# Mutating an antibody against a DUF697 domain-containing protein

The target is a DUF697 domain-containing protein from Cyanophyceae.

Target sequence: MAEVEAVARGLAELDEDDLTAQLGAVSQYVEANPEEVSVNSIEDIPVPRGAFDDLFKAGLNVFTSISPKAYNVLCSPIGGKGELAAELDKLMSAKTTEAAAKMTGLLTPVLVGSLGLPQSVAVVVGSLIVKKAAKGTSDYVCENWKANLSSAASSAESPHATESSANG

Starting antibody Fv, with each chain numbered sequentially: VH: EVQLVESGGGLVQPGGSLRLSCAASGFTISSYETSWVRQAPGKGPEWVANIEPGEGDTHYVDSVKGRFTISRDNAKNSLYLQMNSLRAEDTAVYYCARVNRFHHYFDYWGQGTLVTVSS VL: DIQMTQSPSSLSASVGDRVTVTCRASEFIDSKLNWYQQKPGKAPKVLIYAADKLKSGVPSRFSGSGSGTDFTLTISSLQPEDFATYYCQQYIGDSWTFGQGTKLEIK

Predicted complex (target, then binder):
């Protein structure tokens, strides 16, 4: 059985938009197959040709719903997990896919335990949070994460908006 | 770690047949679109055939339609190319490749197996 | 099938040069175009997907542009490891085609 970190290593290779579409695929699969929630089920989900735009929209909806709640769990001054946040800051400074996979491995249990997410959904959400935070200008994950939440709320447009129809 | 290993290449006369195999590891072959891509000596790559995920459709370049058949064995995690009525222009290194799930680029390739069609 | 024509067939350049390679489709392919690098004895490696999206792990000196039928791959400052053959590939329909390649040689 692959560990969460091993799956996260594969997810770290994906670009952000592909990760978002992967979240859409996993979320729909788990909804249709509620007994198959482990990270191992991600590999079993077929993605048909031309599905990218629909899966991206589904993934974006799921992420937009989950990410603010996850932020409050980890980064809130009252309920935050300061030691975990500090470890994520340290890993983010390395700027490698190995470090990103370790960050996702640390986030995934928190998302499962605190938000009740299926493990397969949690690992993809965690990978997205990490991917988005790594693009920020701060040395602090929670600052980059907070900035991403504000940007998403004001934008309404996906990173792929101008190119989505061309891919699908 | 994703790996693809081709086998079954060799020398065959025109009009002959050959079956190529590709053993996949590190991913579930039925969950990805997979492909055969060939490259003749001194030439660029040529896409030959795809099989879509699941029980998905197959697609072929025009020059091989009716002669080549792509197939998959999920239990062996393997991809196949049955090549019949072989011609000299089919001479190439044949690669097994995995297709990106969203943007249809070939993200992992095998080392290739040489097929030589010669009298 | 859609024909993909690359220009030039080959070019010589020096480390540090800015180079461009073009790819023209015989039909409208929107932005459904990928760029690959291939070195001798190796399989092609994707650089750019969807015409202008840089694959993770590919150096930022690589960029792509274009839509419709005319596409460009640019290397802003050549490095020694960039001497290779470059291919475009369209994927708009069920039948996919590569360009004939552009060989980039050291001068």
């Amino acid at each position: 059985m692959a560990e969460v970190e091993a799956v996260a290593r594969g997810l770290a290779e994906l670009d952000e938009d592909d990760l978002t579409a992967q979240l859409g695929a996993v979320s729909q699969y788990v909804e249709a197959n509620p007994e198959e929630v482990s990270v191992n089920s991600i590999e079993d989900i077929p993605v048909p040709r031309g599905a990218f735009d629909d899966l991206f929209k589904a993934g974006l909806n799921v992420f937009t719903s989950i990410s603010p709640k996850a932020y409050n769990v980890l980064c809130s001054p009252i309920g935050g997990k300061g030691e975990l946040a500090a470890e994520l800051d340290k890993l983010m400074s390395a700027k490698t896919t190995e470090a990103a996979a370790k960050m996702t491995g640390l986030l995934t249990p928190v998302l499962v335990g605190s938000l009740g997410l299926p493990q397969s959904v949690a690992v993809v959400v965690g990978s997205l949070i990490v991917k988005k935070a790594a693009k920020g200008t701060s040395d602090y994950v929670c600052e980059n994460w907070k900035a991403n939440l504000s940007s998403a709320a004001s934008s309404a447009e996906s990173p792929h908006a101008t190119e989505s129809s061309a891919n699908g | 770690e994703v790996q693809l290993v081709e086998s079954g290449g060799g020398l065959v006369q025109p009009g002959g047949s050959l079956r190529l195999s590709c053993a996949a590891s590190g991913f579930t072959i039925s969950s990805y679109e997979t492909s055969w891509v060939r490259q003749a000596p001194g030439k660029g790559p040529e896409w030959v055939a795809n099989i879509e995920p699941g029980e998905g459709d197959t697609h072929y370049v025009d020059s091989v339609k009716g002669r080549f058949t792509i197939s998959r064995d999920n239990a062996k995690n393997s991809l196949y190319l049955q090549m019949n009525s072989l011609r000299a222009e089919d001479t190439a290194v044949y690669y097994c490749a995995r297709v990106n799930r969203f943007h249809h680029y070939f993200d992992y390739w095998g080392q290739g197996t040489l097929v030589t069609v010669s009298s | 099938d859609i024909q993909m024509t690359q220009s030039p067939s080959s070019l010589s350049a020096s480390v540090g040069d800015r180079v461009t390679v073009t790819c023209r489709a015989s039909e409208f392919i929107d932005s459904k175009l990928n760029w690959y690098q291939q070195k001798p004895g190796k399989a092609p490696k994707v650089l750019i997907y969807a015409a202008d999206k840089l694959k993770s792990g590919v150096p930022s000196r690589f960029s792509g542009s274009g839509s419709g039928t005319d596409f460009t791959l640019t290397i802003s400052s050549l490095q020694p490891e960039d001497f290779a053959t470059y291919y475009c590939q369209q994927y708009i329909g069920d039948s996919w085609t590569f360009g004939q390649g552009t060989k980039l040689e050291i001068k």

None of these binders has been made or tested, so every structure and effect on binding is a prediction.

## Step 1: What does L:Y91S do?

L:Y91 sits in CDR-L3 and makes no lasting contact with the target. (L: and H: mark the binder's light and heavy chains; target residues have no prefix.) Predicted binding is about the same with serine, so the starting sequence remains the working design. Serine does not engage the target either, which probably explains the indifference.

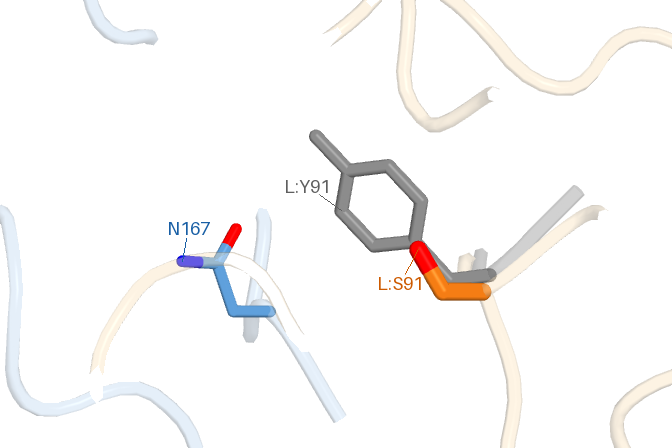
L:Y91S with target N167, showing the old side chain in gray, the new one in orange and the target in blue. Throughout, dashed lines are the polar contacts of just the one model drawn; some don't hold up in repeat predictions, and the text doesn't count them.

## Step 2: How does L:D94Y fare?

L:D94, also in CDR-L3, forms a salt bridge with R49. Tyrosine leaves predicted binding essentially level and is not kept. It rests against R49, and since aromatic rings pair well with arginine, that packing may offset the missing charge.

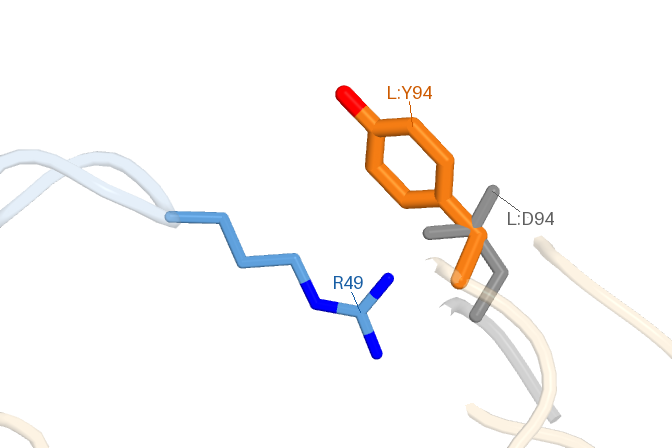
L:D94Y beside target R49.

## Step 3: What comes of H:V99A?

H:V99, in CDR-H3, has no consistent contact with the target. Trimming it to alanine is predicted to improve binding, and the mutation joins the working design.

Alanine also stays off the target, but H:Y32 gains a hydrogen bond to the E43 backbone and H:R101 now leans against E43. The effect looks indirect: a smaller side chain may let the neighboring loops settle more snugly.

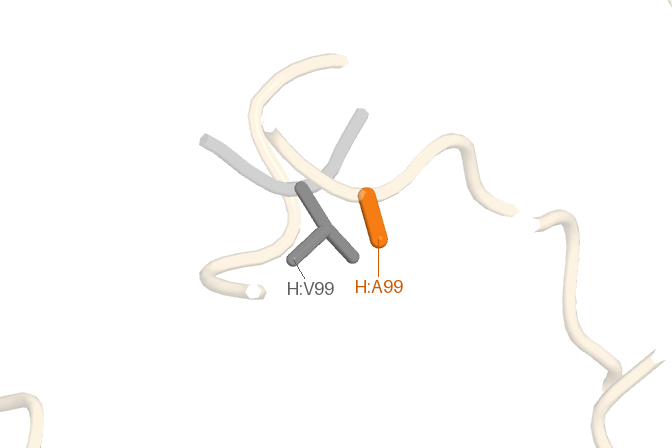
H:V99A, with no target residue near enough to draw.

## Step 4: What happens with H:E52Y?

In CDR-H2, H:E52 lies against R49 and forms a salt bridge with it. The mutation is predicted to weaken binding, so glutamate stays.

Tyrosine still touches R49 but cannot pair with its charge. The L:D94 salt bridge to R49 and the H:Y32 bond to E43 also vanish, although H:N100 gains a hydrogen bond to D18. Poorer charge pairing around the arginine is a likely cause.

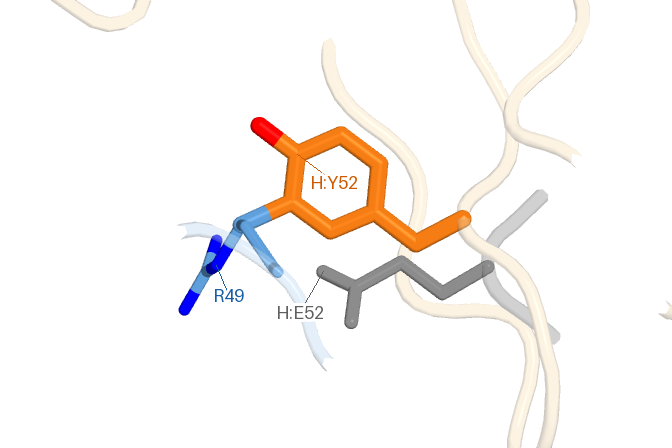
H:E52Y next to target R49.

## Step 5: What do H:H59V and H:F102M do together?

H:H59 in CDR-H2 touches R49, while H:F102 in CDR-H3 nestles among D18, A21, Q22, V47 and F52. The pair brings a large predicted loss and is dropped.

The complex cannot be modelled reliably, leaving the new contacts unknown. Flexible methionine may be a poor substitute for a broad, rigid ring, but the damage could come from either mutation.

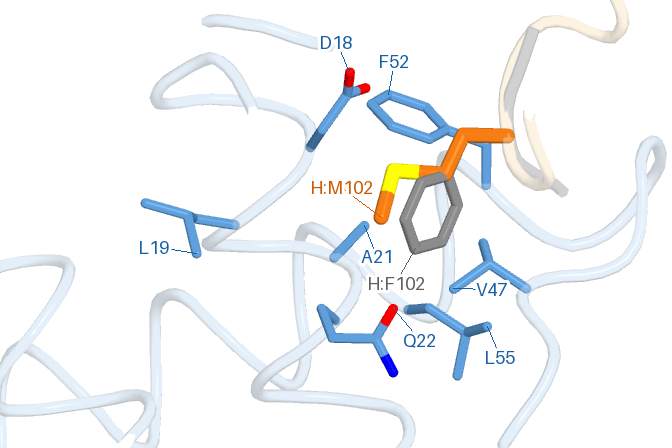
H:F102M among target D18, A21, Q22, V47 and F52.

## Step 6: How do H:T28K and L:S56R fare?

H:T28 in CDR-H1 hydrogen-bonds to D44, and L:S56 in CDR-L2 only grazes E13 in the working design. Together the mutations are predicted to strengthen binding, and both are carried forward.

H:K28 lies against D44 and bonds to it through the lysine's backbone. L:R56 packs against E13, forms a salt bridge with it and hydrogen-bonds to its backbone, though it also approaches the positive K131. Positive side chains plausibly suit these acidic spots, but their contributions cannot be separated.

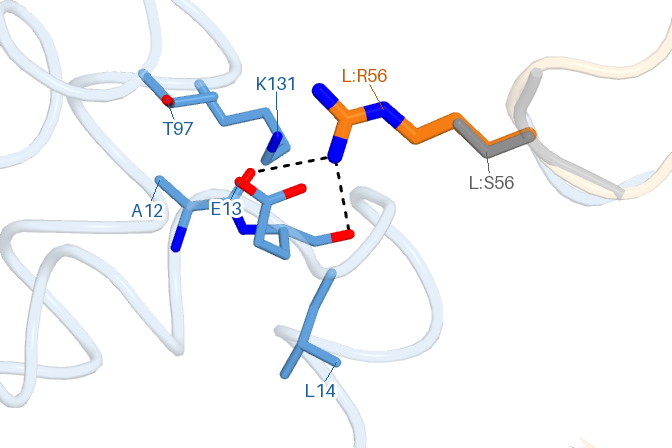
L:S56R near target E13 and K131, with the old binder overlaid on the new pose.

## Step 7: What follows from H:H104F and L:R56S?

H:H104 in CDR-H3 only brushes R49 and G50, whereas L:R56 holds E13 by charge, packing and hydrogen bonding. This combination is predicted to impair binding and is set aside.

Phenylalanine settles against R49, but H:H59 loses its packing there and L:D94 its backbone hydrogen bond. The restored L:S56 uses its backbone to bond to D15. Releasing E13 may be costly, as may disturbing the residues around R49.

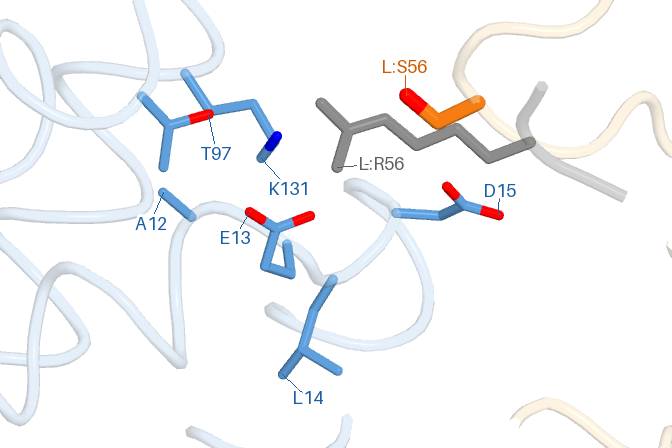
L:R56S with target E13, D15 and K131.

## Step 8: What about H:Y32A with L:R56I?

H:Y32 in CDR-H1 hydrogen-bonds to the E43 backbone, and L:R56 is paired with E13. The result is a predicted loss, so neither mutation stays.

Alanine makes no stable contact, and isoleucine rests on D15. H:S31 loses its bond to the D44 backbone and H:R101 lets go of E43, although H:K28 gains a salt bridge with D44. Neither new side chain can form polar bonds, so either site could account for the result.

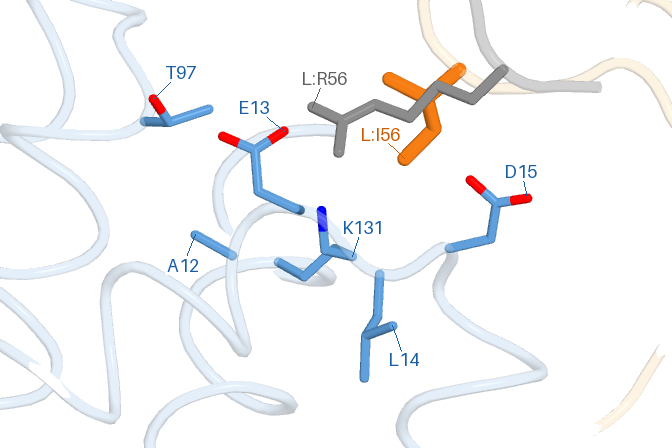
L:R56I alongside target E13, D15 and K131.

## Step 9: What does H:G54L do?

H:G54 in CDR-H2 sits just within reach of P46. Predicted binding hardly moves with leucine, and the working design keeps glycine. Leucine does pack against the proline, but this hydrophobic contact may be too peripheral to matter.

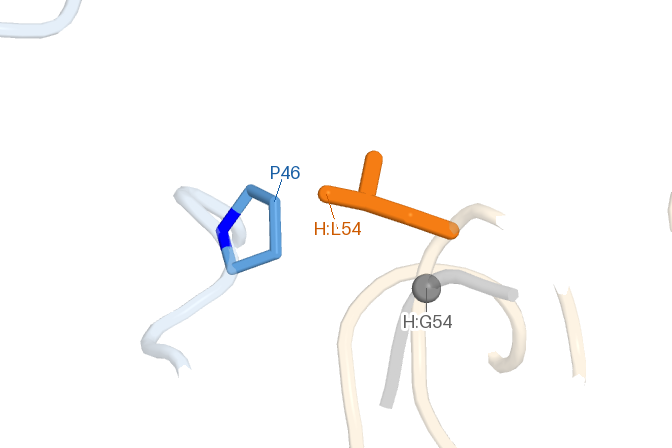
H:G54L beside target P46.

## Step 10: How does H:R101K compare?

H:R101 in CDR-H3 hydrogen-bonds to Q22 and the backbones of E43 and I45, while lying against E43 and V47. No clear change in binding is predicted, and arginine stays.

Lysine keeps the backbone bonds and V47 contact but gives up Q22 and the E43 packing. Meanwhile, H:K28 gains a salt bridge with D44, and H:Y32 switches from the backbone of E43 to its side chain. A long, positive donor for backbone carbonyls seems to be the main requirement.

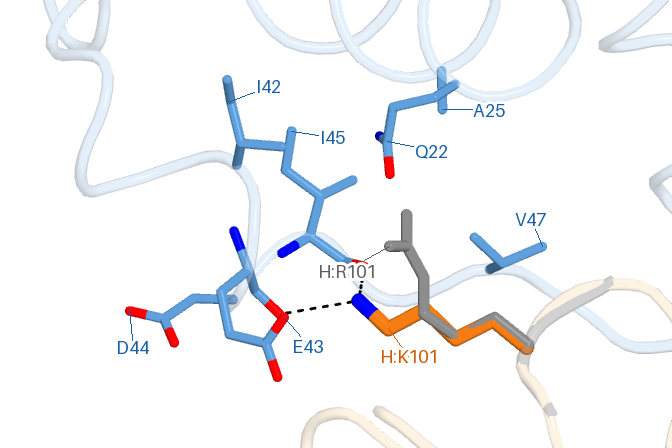
H:R101K among target Q22, E43, I45 and V47.

## Step 11: What happens with L:W96S?

The large ring of L:W96, in CDR-L3, presses against R49. Serine is predicted to boost binding and enters the working design.

L:S96 hydrogen-bonds to R49, and the surroundings rearrange. H:H104 now packs against that arginine, H:H59 no longer does, and H:E52 trades its salt bridge for a bond to the R49 backbone. Farther away, H:K28 forms a salt bridge with D44. A small polar residue may give R49 room to sit more favorably.

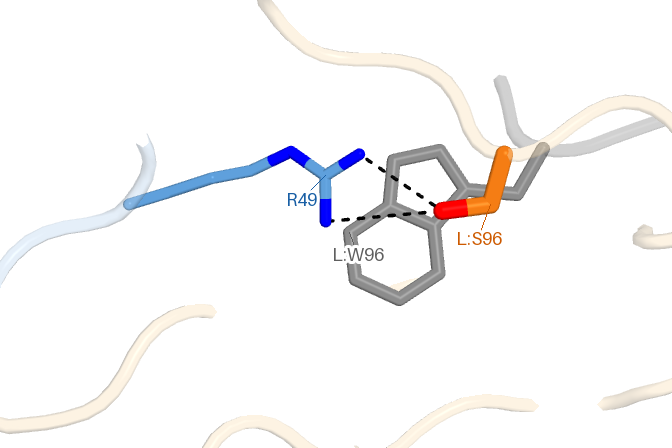
L:W96S next to target R49.

## Step 12: What comes of H:S30F and H:S31K?

In CDR-H1, H:S30 skims P46, while H:S31 touches D44 and bonds to its backbone. The pair is predicted to be roughly neutral and is not adopted.

Phenylalanine finds no steady partner. Lysine touches D44 without the hydrogen bond, and H:K28 loses its packing and salt bridge there. The contacts do not explain why these losses cost so little.

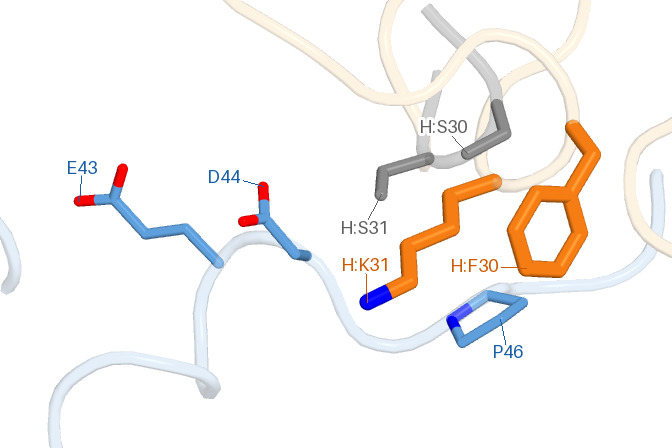
H:S30F and H:S31K with target E43, D44 and P46.

## Step 13: How does L:S96Y fare?

L:S96 hydrogen-bonds to R49, and tyrosine carries its hydroxyl on a much larger frame. The mutation is predicted to diminish binding sharply, so serine remains.

Tyrosine both bonds to R49 and packs against it. However, H:E33 loses its salt bridge and packing with R49, and H:E52 loses its bond to that residue's backbone. The ring probably displaces the arginine from these partners, consistent with serine also outperforming tryptophan.

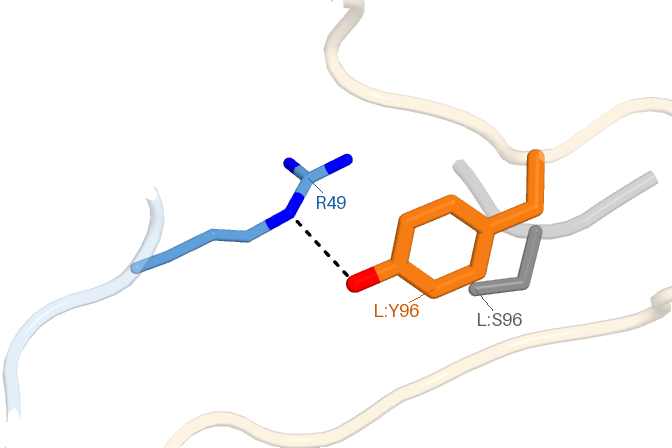
L:S96Y beside target R49.

## Step 14: What does L:S95D do?

L:S95 in CDR-L3 hydrogen-bonds to R49 through its own backbone. With aspartate, predicted binding holds steady, and the working design is unchanged. The same bond persists and no salt bridge appears, suggesting that the side chain matters little here.

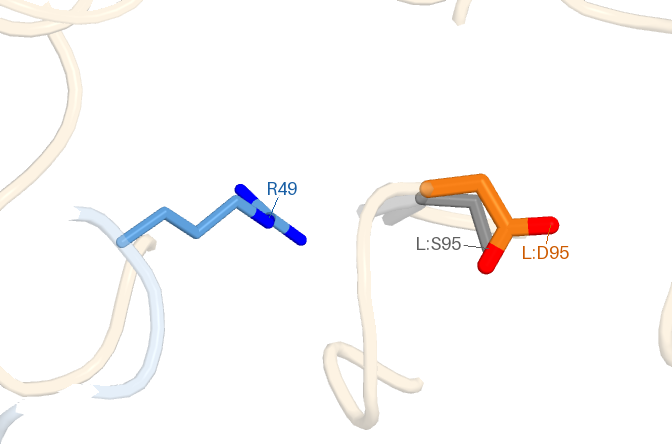
L:S95D with target R49.

## Step 15: What do H:H103I and L:R56D do together?

H:H103 in CDR-H3 hydrogen-bonds to D18 and touches F52, while L:R56 pairs with E13 near K131. These mutations are predicted to weaken binding greatly and are discarded.

Isoleucine keeps F52 but cannot bond to D18. L:D56 forms salt bridges with K131 and K135, yet its packing and backbone bond with D15 bring negative charges together. H:S31 and H:Y32 lose their hold on D44 and E43, respectively. New links from H:N100 to D18, H:F102 to L55 and L:K55 to D15 apparently fail to compensate. The binder may have shifted, and neither mutation can be blamed alone.

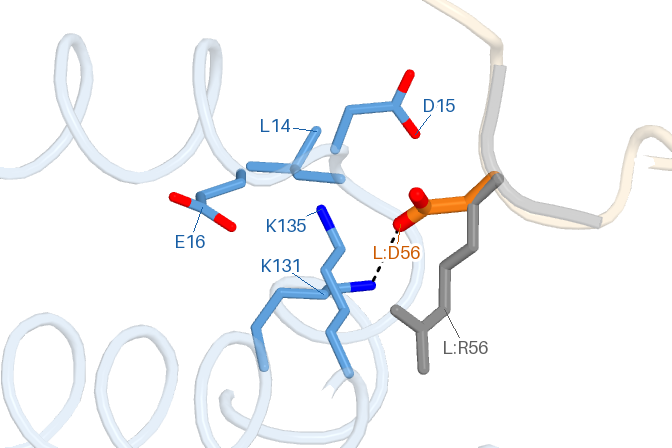
L:R56D near target D15, K131 and K135, with the old binder overlaid on the new pose.

## The final design

The best design carries H:T28K, H:V99A, L:S56R and L:W96S. It shows a large predicted gain over the start, with a confidently modelled interface.

Its sequence is: VH: EVQLVESGGGLVQPGGSLRLSCAASGFKISSYETSWVRQAPGKGPEWVANIEPGEGDTHYVDSVKGRFTISRDNAKNSLYLQMNSLRAEDTAVYYCARANRFHHYFDYWGQGTLVTVSS VL: DIQMTQSPSSLSASVGDRVTVTCRASEFIDSKLNWYQQKPGKAPKVLIYAADKLKRGVPSRFSGSGSGTDFTLTISSLQPEDFATYYCQQYIGDSSTFGQGTKLEIK

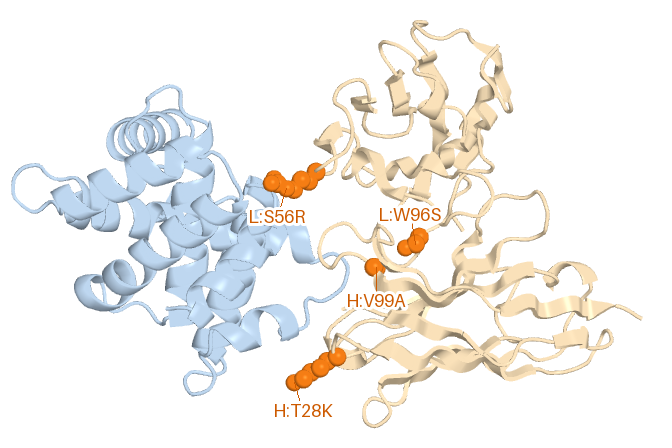
The final complex, with the target in pale blue, the binder in pale orange and the mutated side chains as orange spheres.

## What this target wants from a binder

The predictions favor a roomy, polar site for R49, with acidic H:E33 and H:E52, a small hydrogen-bonding residue at L:96, and backbone bonds from L:G93 and L:S95. Tyrosine at H:52 and large rings at L:96 are disfavored, even though they touch the arginine.

In CDR-H3, they favor alanine over valine at H:99 and a long, positive side chain at H:101 to meet the E43 and I45 backbones. H:F102 covers the patch around A21, V47 and F52, while H:H103 bonds to D18. Both rings look worth keeping, though each is replaced only alongside another mutation.

Toward the edges, the predictions favor positive H:K28 and L:R56 facing D44 and E13, with H:S31 and H:Y32 bonding to the target backbone. This evidence also comes from paired mutations, but every step that removes L:R56 brings a predicted loss. Above all, the models argue against adding a contact that pulls R49 away from its acidic partners.